# Reshaping a nanobody against ENPP4

The target is human ENPP4: LPPKLLLVSFDGFRADYLKNYEFPHLQNFIKEGVLVEHVKNVFITKTFPNHYSIVTGLYEESHGIVANSMYDAVTKKHFSDSNDKDPFWWNEAVPIWVTNQLQENRSSAAAMWPGTDVPIHDTISSYFMNYNSSVSFEERLNNITMWLNNSNPPVTFATLYWEEPDASGHKYGPEDKENMSRVLKKIDDLIGDLVQRLKMLGLWENLNVIITSDHGMTQCSQDRLINLDSCIDHSYYTLIDLSPVAAILPKINRTEVYNKLKNCSPHMNVYLKEDIPNRFYYQHNDRIQPIILVADEGWTIVLNESSQKLGDHGYDNSLPSMHPFLAAHGPAFHKGYKHSTINIVDIYPMMCHILGLKPHPNNGTFGHTKCLLVDQWCI

The starting nanobody, numbered sequentially along its chain: QVQLVESGGGLVQPGGSLRLSCVASGFTFSGSDYYAIGWFRQAPGKEREGLSSISGSSGGYTSYSDSVKGRFTISRDNAKNTVYLQMNSLKPEDTAVYYCAAGEYIRGSDYFSYDYWGQGTQVTVSS

Folding the sequences together gives this model.
């Protein structure tokens, strides 16, 4: 039988939620499979960049989705969470579903994963849903399982995206135990439904399933605001993205804008593009703006107004609060194995191995994940 | 064409009660976990203030600002596509134009935002 893989993301699922809340269904999934307790994601720790890093194995500077809001000065194009369909933005890399469906007798399916409703290198996922947040998890799952079960050529790679717990994490903050417990219980029930549906359809024994996330969440507060307007007149720059990593396009001399910003707050680092720390791998792309501002954890950059969010992400990727987890189950994976840490870019070469695909050049290290796999020498 | 229409405002004495209604058209609450309806108010010369919200397909997620917690109650009737704000123990400081607003979470958004607003209904608390 050809190997099959379902990749599932629950957006904003912080790694330590697993230790701090009850997940009977996810824990059963892990017990019969593998767990990676922390996945070190890529900077900036935002949704679009990290989802694309999972499926390309590349740092953001290399795949070109460098933020949830971007501007390209040459073409004058804008990218945002509501304006994400132009292939221009996505074409700097080849995601795994494109590589998969270009193989003979293979197709790919997608339910809402970022980029899967866009033709990338003139190739769109063989089966897909246009993004619509009002579509239930059950409907997404129904489509994915129908495609896995009934497609010719067969679907061998499928993706499924869900907006929680990110949405609730922003609204309530990760420290709101009552609301987050309710939200996380619902997510665990959805995982139970997923597993039960796969069993009922006869897919469970021969399907590899990865459950992961793009980033975590940290608590914000009205007491931790950085008022950018108090430091610099907005007429001196164009704001491409605001918080917690601001992307600043100067309208005047760059050094002059930098000097106005550098002492704005002790809770914010101000970088000229060439001075961005090398460990971020966030410099070598024209979509990265000449100046970026990086807030300390839990601080929010604002323009002279209050913030409505109680939780946020996008901070330094060394912060444990920004890290998601990875769990996996299926014929390719060990049973009952726990691993401490991998890099998010390591998931791509592992998935390529499981599917028998030749990976494109990438930043992942296959050796970091080989202990998860039954066909590899771990020691 | 999302539309929101508030009603139930008026003049009331301190300590009194009012019930505001917000009727929605152009979307249904039961169709999405990510639609929320909120109540806001704006007194003359002050910034708009968030008061309460209700979200989730069953209406199970509610929140209140500290200024109204314990005095105001938000509720929802999915069959009538209507959200209510029960306001008790009213004070002169509650005098304002009251608005309902609706929003929908979009993947990749940093926070839930309210994109659709009603026209407002006046509440005046005066002896």
């Amino acid at each position: 039988l050809p190997p099959k893989l379902l990749l599932v993301s629950f957006d904003g699922f912080r790694a330590d939620y697993l230790k701090n809340y009850e997940f009977p269904h996810l824990q059963n999934f892990i017990k019969e499979g593998v767990l990676v307790e922390h996945v070190k994601n890529v900077f900036i720790t935002k949704t679009f960049p990290n989802h694309y890093s999972i499926v390309t194995g590349l740092y953001e500077e290399s795949h070109g989705i460098v933020a949830n809001s971007m501007y390209d000065a040459v073409t004058k194009k804008h990218f945002s969470d509501s304006n994400d369909k132009d292939p221009f933005w996505w074409n700097e890399a080849v995601p795994i579903w494109v590589t998969n469906q270009l193989q003979e007798n293979r197709s790919s399916a997608a339910a809402m994963w970022p980029g899967t409703d866009v033709p990338i290198h003139d190739t769109i996922s063989s089966y897909f849903m246009n993004y619509n947040s009002s579509v239930s998890f059950e409907e997404r799952l129904n489509n994915i399982t129908m495609w896995l079960n009934n497609s010719n050529p067969p679907v061998t790679f499928a993706t499924l995206y869900w907006e929680e717990p990110d949405a609730s994490g922003h609204k309530y903050g990760p420290e709101d135990k009552e609301n987050m417990s309710r939200v996380l219980k619902k997510i665990d029930d959805l995982i139970g439904d997923l597993v039960q549906r796969l069993k009922m359809l006869g897919l469970w024994e021969n399907l590899n399933v990865i459950i992961t996330s793009d980033h975590g969440m940290t608590q914000c507060s009205q007491d931790r605001l950085i008022n950018l307007d108090s430091c610099i007149d907005h007429s001196y720059y164009t704001l491409i993205d605001l918080s917690p990593v601001a992307a600043i396009l100067p309208k005047i001399n760059r050094t002059e804008v930098y000097n106005k910003l550098k002492n704005c707050s002790p809770h914010m680092n101000v970088y000229l593009k060439e001075d961005i720390p090398n460990r971020f791998y966030y410099q070598h792309n024209d979509r990265i703006q000449p100046i970026i501002l990086v807030a300390d954890e839990g601080w929010t950059i604002v323009l002279n107004e209050s913030s409505q969010k109680l939780g946020d992400h996008g901070y330094d990727n060394s912060l444990p609060s920004m890290h998601p987890f990875l769990a996996a189950h299926g014929p390719a994976f060990h049973k009952g194995y726990k691993h401490s840490t991998i890099n998010i870019v390591d998931i791509y070469p592992m998935m390529c191995h499981i599917l028998g695909l030749k990976p494109h050049p990438n930043n992942g290290t296959f050796g970091h994940t080989k202990c998860l796999l039954v066909d590899q020498w771990c020691i | 064409q999302v539309q929101l229409v508030e009603s139930g405002g008026g003049l009331v004495q301190p300590g009194g009660s009012l019930r505001l209604s917000c009727v929605a058209s152009g979307f249904t609450f039961s169709g999405s976990d990510y639609y929320a309806i909120g109540w806001f108010r704006q007194a003359p010369g002050k910034e708009r203030e968030g008061l309460s919200s209700i979200s989730g397909s069953s209406g199970g997620y509610t929140s209140y600002s500290d200024s109204v917690k314990g005095r105001f109650t938000i509720s929802r009737d999915n069959a009538k596509n209507t959200v209510y704000l029960q306001m008790n123990s009213l004070k002169p400081e509650d005098t304002a134009v009251y608005y309902c607003a609706a929003g929908e979470y979009i993947r990749g958004s940093d926070y839930f935002s309210y994109d659709y607003w009603g026209q407002g209904t006046q509440v005046t608390v005066s002896s």

Nothing here is measured in a lab: every structure and every outcome is a computed prediction.

## 1. What do Ser109 to Thr and Ser113 to Thr do?

Both serines lie in the nanobody's CDR3 loop, and their contacts are unknown because the starting design cannot be placed reliably on the target. The candidate is predicted to bind just as poorly. Two extra methyl groups leave its position unresolved.

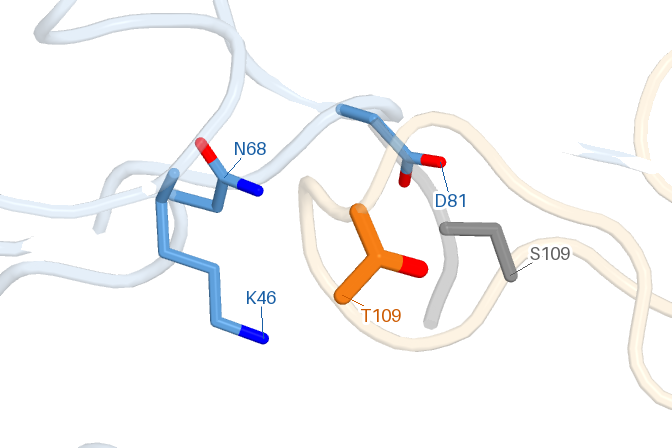
Ser109 to Thr near target Lys46, Asn68 and Asp81, with the old side chain gray, the new one orange and target residues blue. The close-ups each come from a single predicted structure, whose polar contacts are dashed; the description keeps to bonds found in a majority of the models.

## 2. How about Tyr34 to Trp with Ser113 to Thr?

This enlarges a CDR1 ring whose partners are unknown. Predicted binding stays equally weak, and no dependable interface emerges.

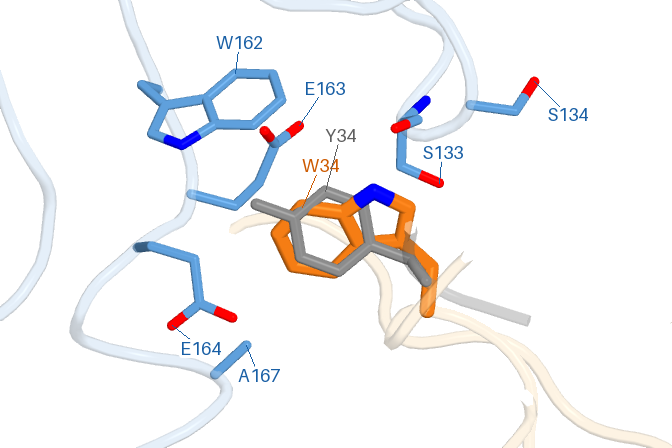
Tyr34 to Trp near target Trp162, Glu163 and Glu164.

## 3. And Tyr34 to Arg with Ser113 to Thr?

Here the same ring gives way to a flexible, positive side chain. The candidate is predicted to bind no better, and its placement remains uncertain.

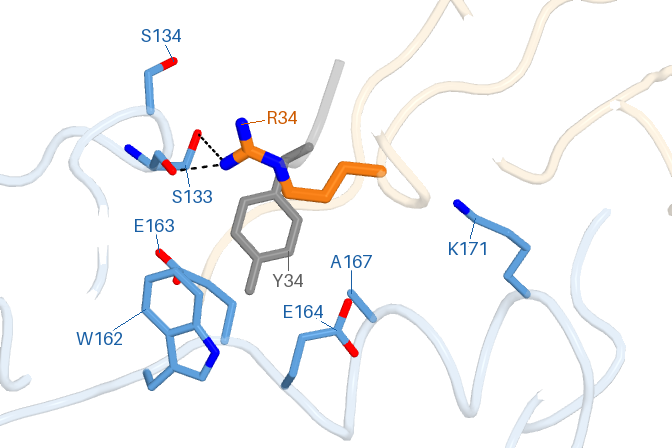
Tyr34 to Arg near target Trp162, Glu164 and Lys171.

## 4. What comes of Ile106 to Val with Ser113 to Thr?

CDR3 loses a carbon at one position and gains one at another, neither with known contacts. Binding is predicted to remain as poor as before.

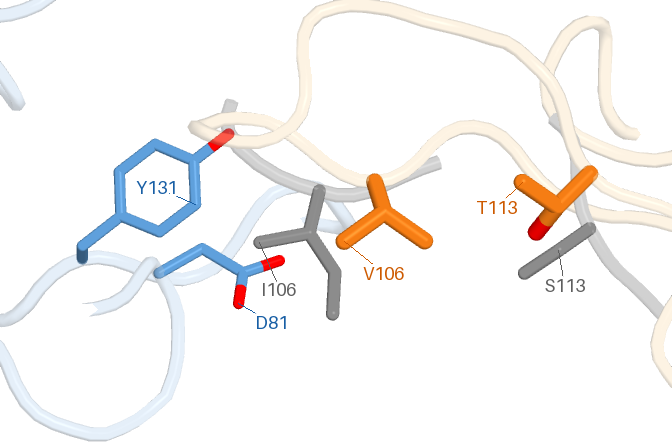
Ile106 to Val and Ser113 to Thr, with target Asp81 and Tyr131.

## 5. What about Gly59 to Ser, Gly60 to Asp and Ser113 to Thr?

Replacing two CDR2 glycines restricts the backbone and adds a negative charge. Predicted binding does not budge, so the starting design stays.

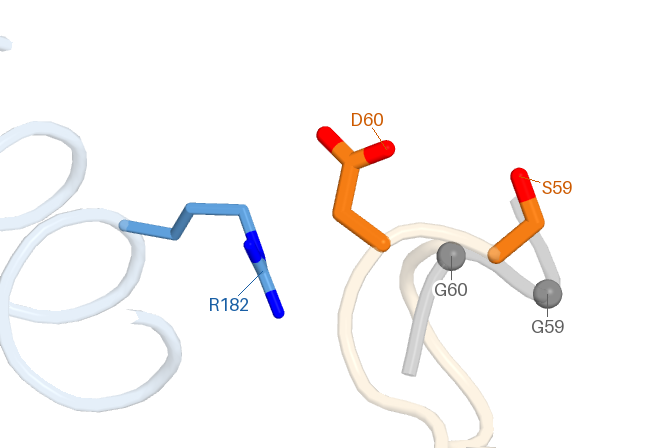
Gly59 to Ser and Gly60 to Asp near target Arg182.

## 6. Does Ser53 to Asp with Ser113 to Thr matter?

Ser53, in CDR2, also has no established partner. This pair is predicted to boost binding, and both changes enter the best design so far. The pose is still too uncertain to explain why. Since Thr113 has not helped in other combinations, the new acid is the likelier cause.

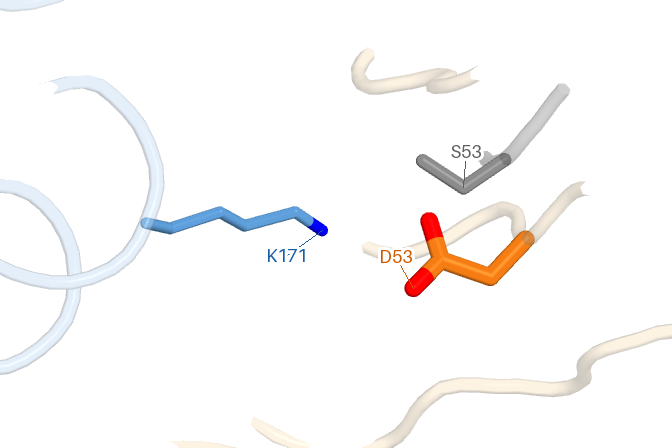
Ser53 to Asp near target Lys171.

## 7. What follows from Asp53 to Ser, Gly59 to Glu and Phe112 to Trp?

This moves the acid along CDR2 and enlarges a CDR3 ring. The candidate is predicted to bind worse and is dropped. Losing Asp53 may be responsible, though there are no trustworthy contacts to check.

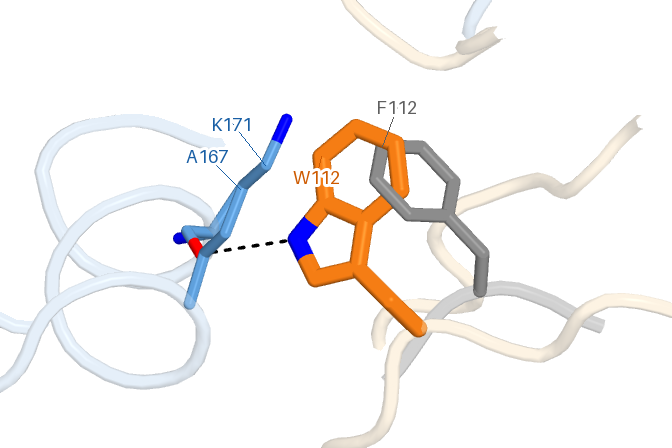
Phe112 to Trp near target Ala167 and Lys171.

## 8. What does Gly59 to Glu do alone?

This time CDR2 keeps Asp53 while gaining the glutamate. The change is predicted to be tolerated, without benefit or a settled pose, and is not kept.

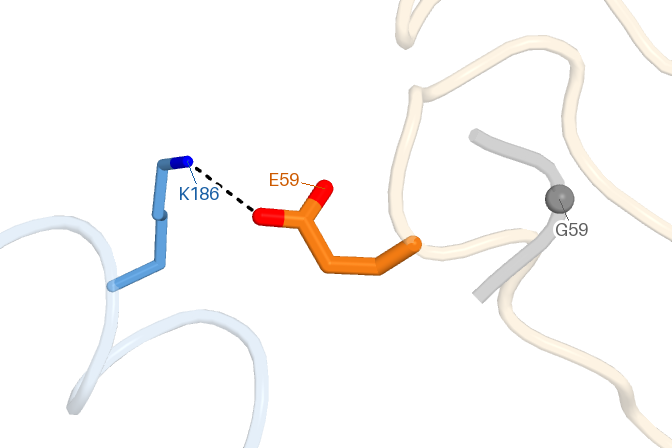
Gly59 to Glu near target Lys186, with the old binder laid onto the new pose.

## 9. What if Tyr34 to Phe and Tyr61 to Phe join Gly59 to Glu?

Two tyrosines, in CDR1 and CDR2 and with no known contacts, lose their hydroxyls. The candidate is predicted to bind far more tightly, and all three changes carry forward.

A defined interface now appears. Phe34 nestles against target Ser133, Trp162, Glu163, Glu164 and Ala167. Glu59 forms a salt bridge with target Lys186, while Phe61 rests on that lysine and target Arg182. Because Glu59 did little alone, one or both phenylalanines probably matter, perhaps by packing without the cost of burying a hydroxyl.

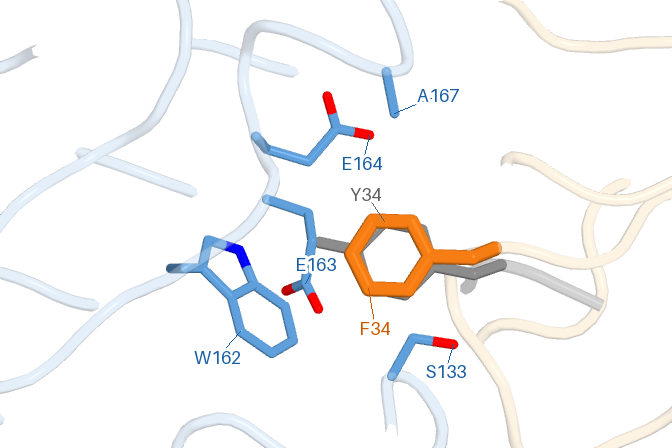
Tyr34 to Phe among target Ser133, Trp162, Glu163, Glu164 and Ala167.

## 10. How does Phe112 to Trp fare alone?

Phe112 lies against target Lys171. Predicted binding is about the same, so phenylalanine stays. Tryptophan keeps that contact and donates a hydrogen bond to the backbone of target Ala167, showing that an added bond need not bring a gain.

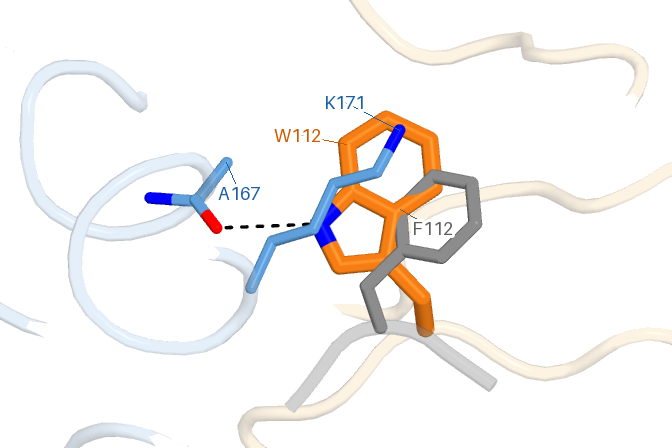
Phe112 to Trp beside target Ala167 and Lys171.

## 11. And Phe112 to Asp?

An acid replaces the ring on target Lys171. This too is predicted to be tolerated, and is not adopted. Asp112 instead hydrogen-bonds to target Ser307 and touches target Gln308 and Lys309. Contacts elsewhere come and go, possibly cancelling out.

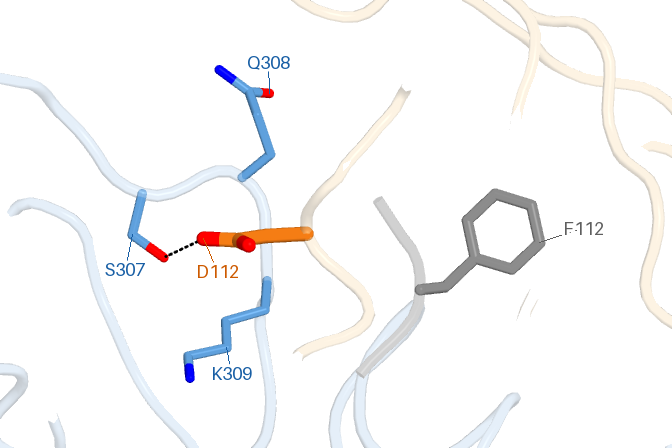
Phe112 to Asp near target Ser307, Gln308 and Lys309, with the old binder laid onto the new pose.

## 12. What happens with Thr62 to Ile plus Phe112 to Trp?

In CDR2, the backbone of Thr62 hydrogen-bonds to target Arg182, while Phe112 meets target Lys171. The pair leaves predicted binding essentially unchanged and is set aside. Ile62 keeps the bond, which needs no particular side chain, and Trp112 again reaches target Ala167.

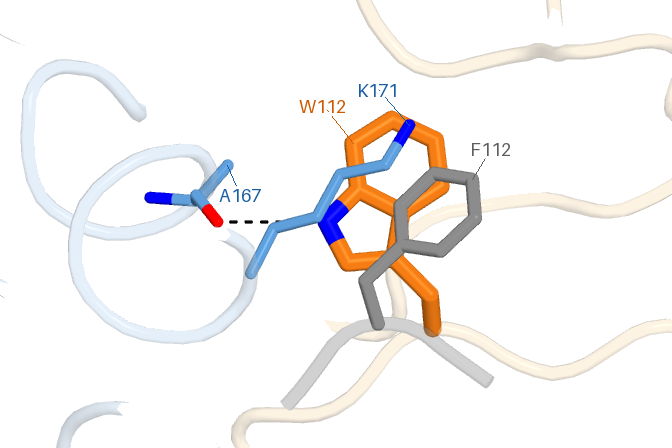
Phe112 to Trp with target Ala167 and Lys171.

## 13. What is the effect of Tyr111 to His?

Tyr111, in CDR3, leans on target Lys309. The change is predicted to be advantageous and joins the best design so far.

His111 itself makes no lasting contact, so the benefit looks indirect. Neighboring Asp110 moves away from the like charge of target Asp166, although it gives up bonds to target Lys46 and Asn68. The binder also gains hydrogen bonds to target Ser133 and Tyr172.

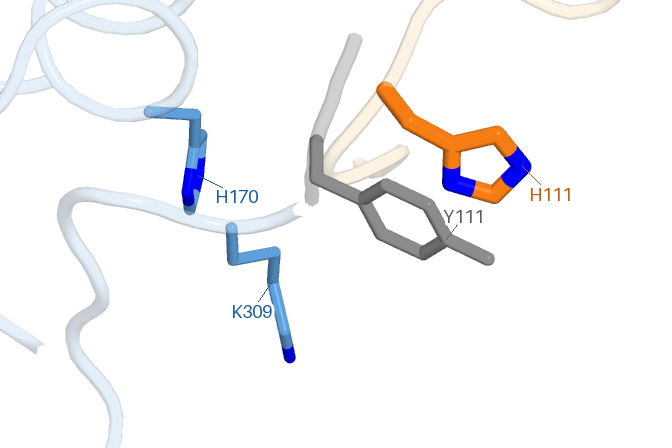
Tyr111 to His near target His170 and Lys309.

## 14. What about Phe34 to Tyr, Tyr105 to Phe and Phe112 to Trp?

Phe34 occupies the patch around target Trp162, and Phe112 now only grazes target Lys171. Tyr105, in CDR3, hydrogen-bonds to target Asp166 and Ser133 and lies against target Glu163, Ala167 and His170. Together the changes are predicted to diminish binding, and none is kept.

Phe105 loses both hydrogen bonds and the Glu163 contact. Tyr34 gains hydrogen bonds to its patch and Trp112 to target Ala167, but apparently these cannot offset removing the hydroxyl at 105, burying one at 34, or both.

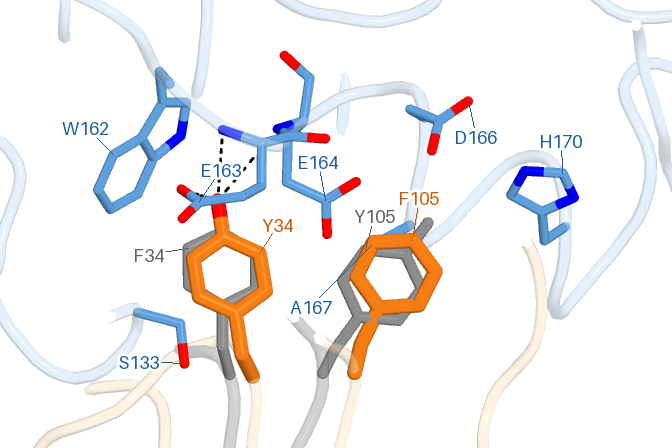
Phe34 to Tyr and Tyr105 to Phe near target Trp162, Glu163, Asp166 and His170.

## 15. Where do Tyr35 to Ser, Ser55 to Tyr and Phe112 to Trp lead?

Tyr35 in CDR1 touches target Ser134, Ser55 in CDR2 has no regular partner, and Phe112 brushes target Lys171. This candidate is predicted to bind better and becomes the best design so far.

Ser35 lets go of the target, while Tyr55 hydrogen-bonds to target Ser168 and settles against target Lys171 and Tyr172. Trp112 engages Ala167 and Lys171 on the same target helix. Fuller coverage of that helix is a plausible reason, though no single change is isolated.

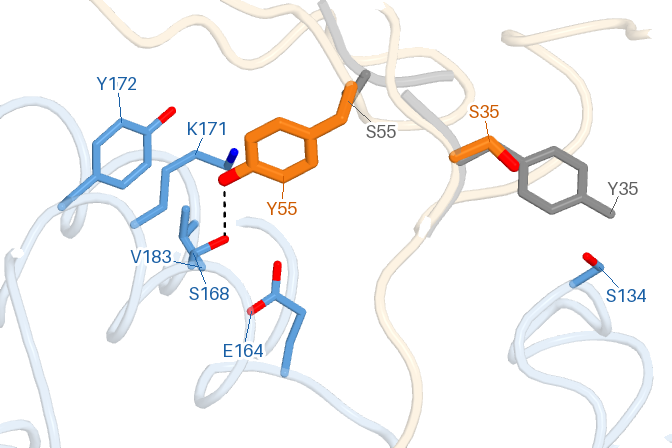
Ser55 to Tyr and Tyr35 to Ser near target Ser134, Ser168, Lys171 and Tyr172.

## 16. What do Ser35 to Tyr, Tyr55 to Ser and Thr62 to Ile do?

Ser35 is free, Tyr55 holds the helix, and the backbone of Thr62 now bonds to target Tyr172. The candidate is predicted to bind slightly more weakly and is dropped. Ile62 preserves its bond and Tyr35 regains target Ser134, but Ser55 loses the helix, suggesting that tyrosine is modestly more useful at 55 than at 35.

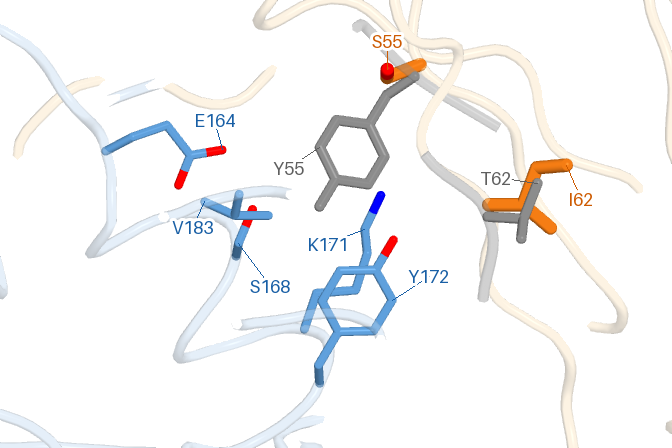
Tyr55 to Ser and Thr62 to Ile near target Ser168, Lys171 and Tyr172.

## 17. Do Ser35 to Thr and Gly60 to Ser make a difference?

Ser35 has no stable contact, and Gly60 just skims target Arg182. The changes are predicted to be tolerated but are not adopted. Thr35 stays free, the backbone of Ser60 bonds to target Arg182, and Glu59 switches its salt bridge there from target Lys186, seemingly an even trade.

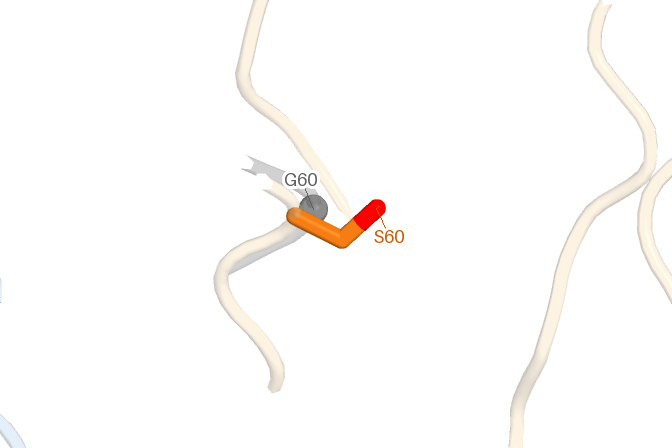
Gly60 to Ser, with no target residue close enough to draw.

## 18. What if Gly60 to Ser comes with Gly103 to Asp?

Gly60 sits at the edge of target Arg182, and Gly103 in CDR3 has no consistent partner. Binding is predicted to be worse, so both glycines stay. Neither new residue holds on to the target, and Glu59 loses its bridge to target Lys186 without a replacement. As Ser60 was tolerated before, Asp103 is the likelier cause, perhaps by straining its loop.

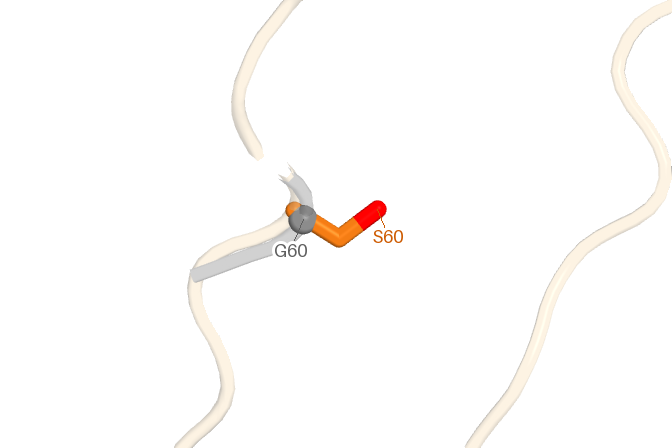
Gly60 to Ser, with no target residue in drawing range.

## 19. How do Gly56 to Ser, Ser57 to Gly and Gly60 to Ser play out?

Of these CDR2 residues, only Gly60 reaches the target, faintly, at Arg182. The combination is predicted to be severely damaging and is discarded.

The new residues make no persistent contacts. Elsewhere, Asp33 loses its salt bridge to target Lys186, and Tyr55 and Thr62 lose target Tyr172. Glycine permits backbone angles that serine disfavors, so moving it may reshape the loop.

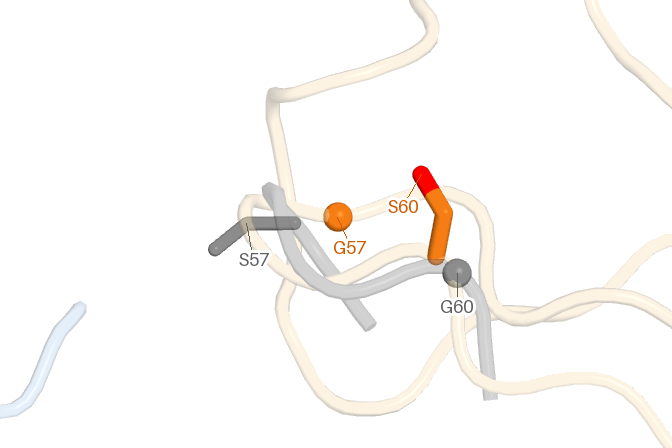
Gly60 to Ser and Ser57 to Gly, with no target residue near enough to show.

## What does ENPP4 want from a binder?

The best design overall is candidate 15: QVQLVESGGGLVQPGGSLRLSCVASGFTFSGSDFSAIGWFRQAPGKEREGLSDIYGSSEGFTSYSDSVKGRFTISRDNAKNTVYLQMNSLKPEDTAVYYCAAGEYIRGSDHWTYDYWGQGTQVTVSS

It carries Phe34, Ser35, Asp53, Tyr55, Glu59, Phe61, His111, Trp112 and Thr113. Its interface is confidently modelled, and it is predicted to bind far better than the start.

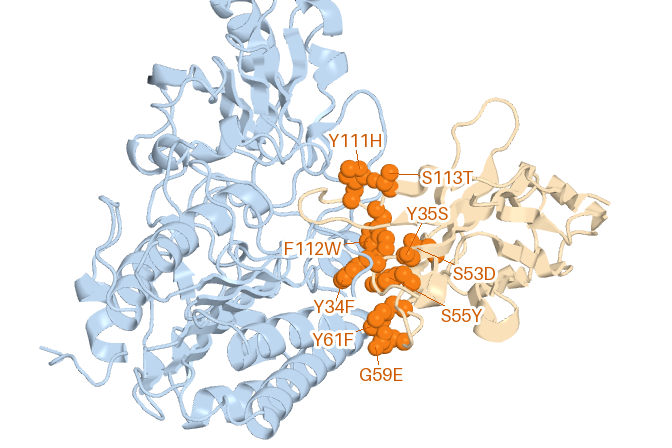
The final complex, with the target pale blue, the binder pale orange and side chains that differ from the start as orange spheres.

The predictions favor aromatic rings spread over the target's helices and nearby surface: Phe34 by target Trp162, Phe61 on target Arg182 and Val183, and Tyr55 and Tyr105 along the helix from target Asp166 to Tyr172. Plain rings appear to suit 34 and 61, whereas the hydroxyls at 55 and 105 find partners in target Ser168 and Asp166. Histidine is preferred to tyrosine at 111, and 112 accepts Phe, Trp or Asp.

They also favor acids facing the target's lysines: Asp53 with Lys171, Asp33 and Glu59 with Lys186, and Asp110 with Lys46, although target acids crowd that last pair. The binder's Arg107 bridges to target Asp84 and lies among aromatic residues, but no candidate tests its importance.

The changes to avoid come from combined candidates, so blame is tentative: removing Asp53 or Tyr55, moving the hydroxyl from 105 to 34, and replacing Gly56 or Gly103. Those glycines make no lasting contact themselves, yet may give the loops the shape that the predicted interface needs.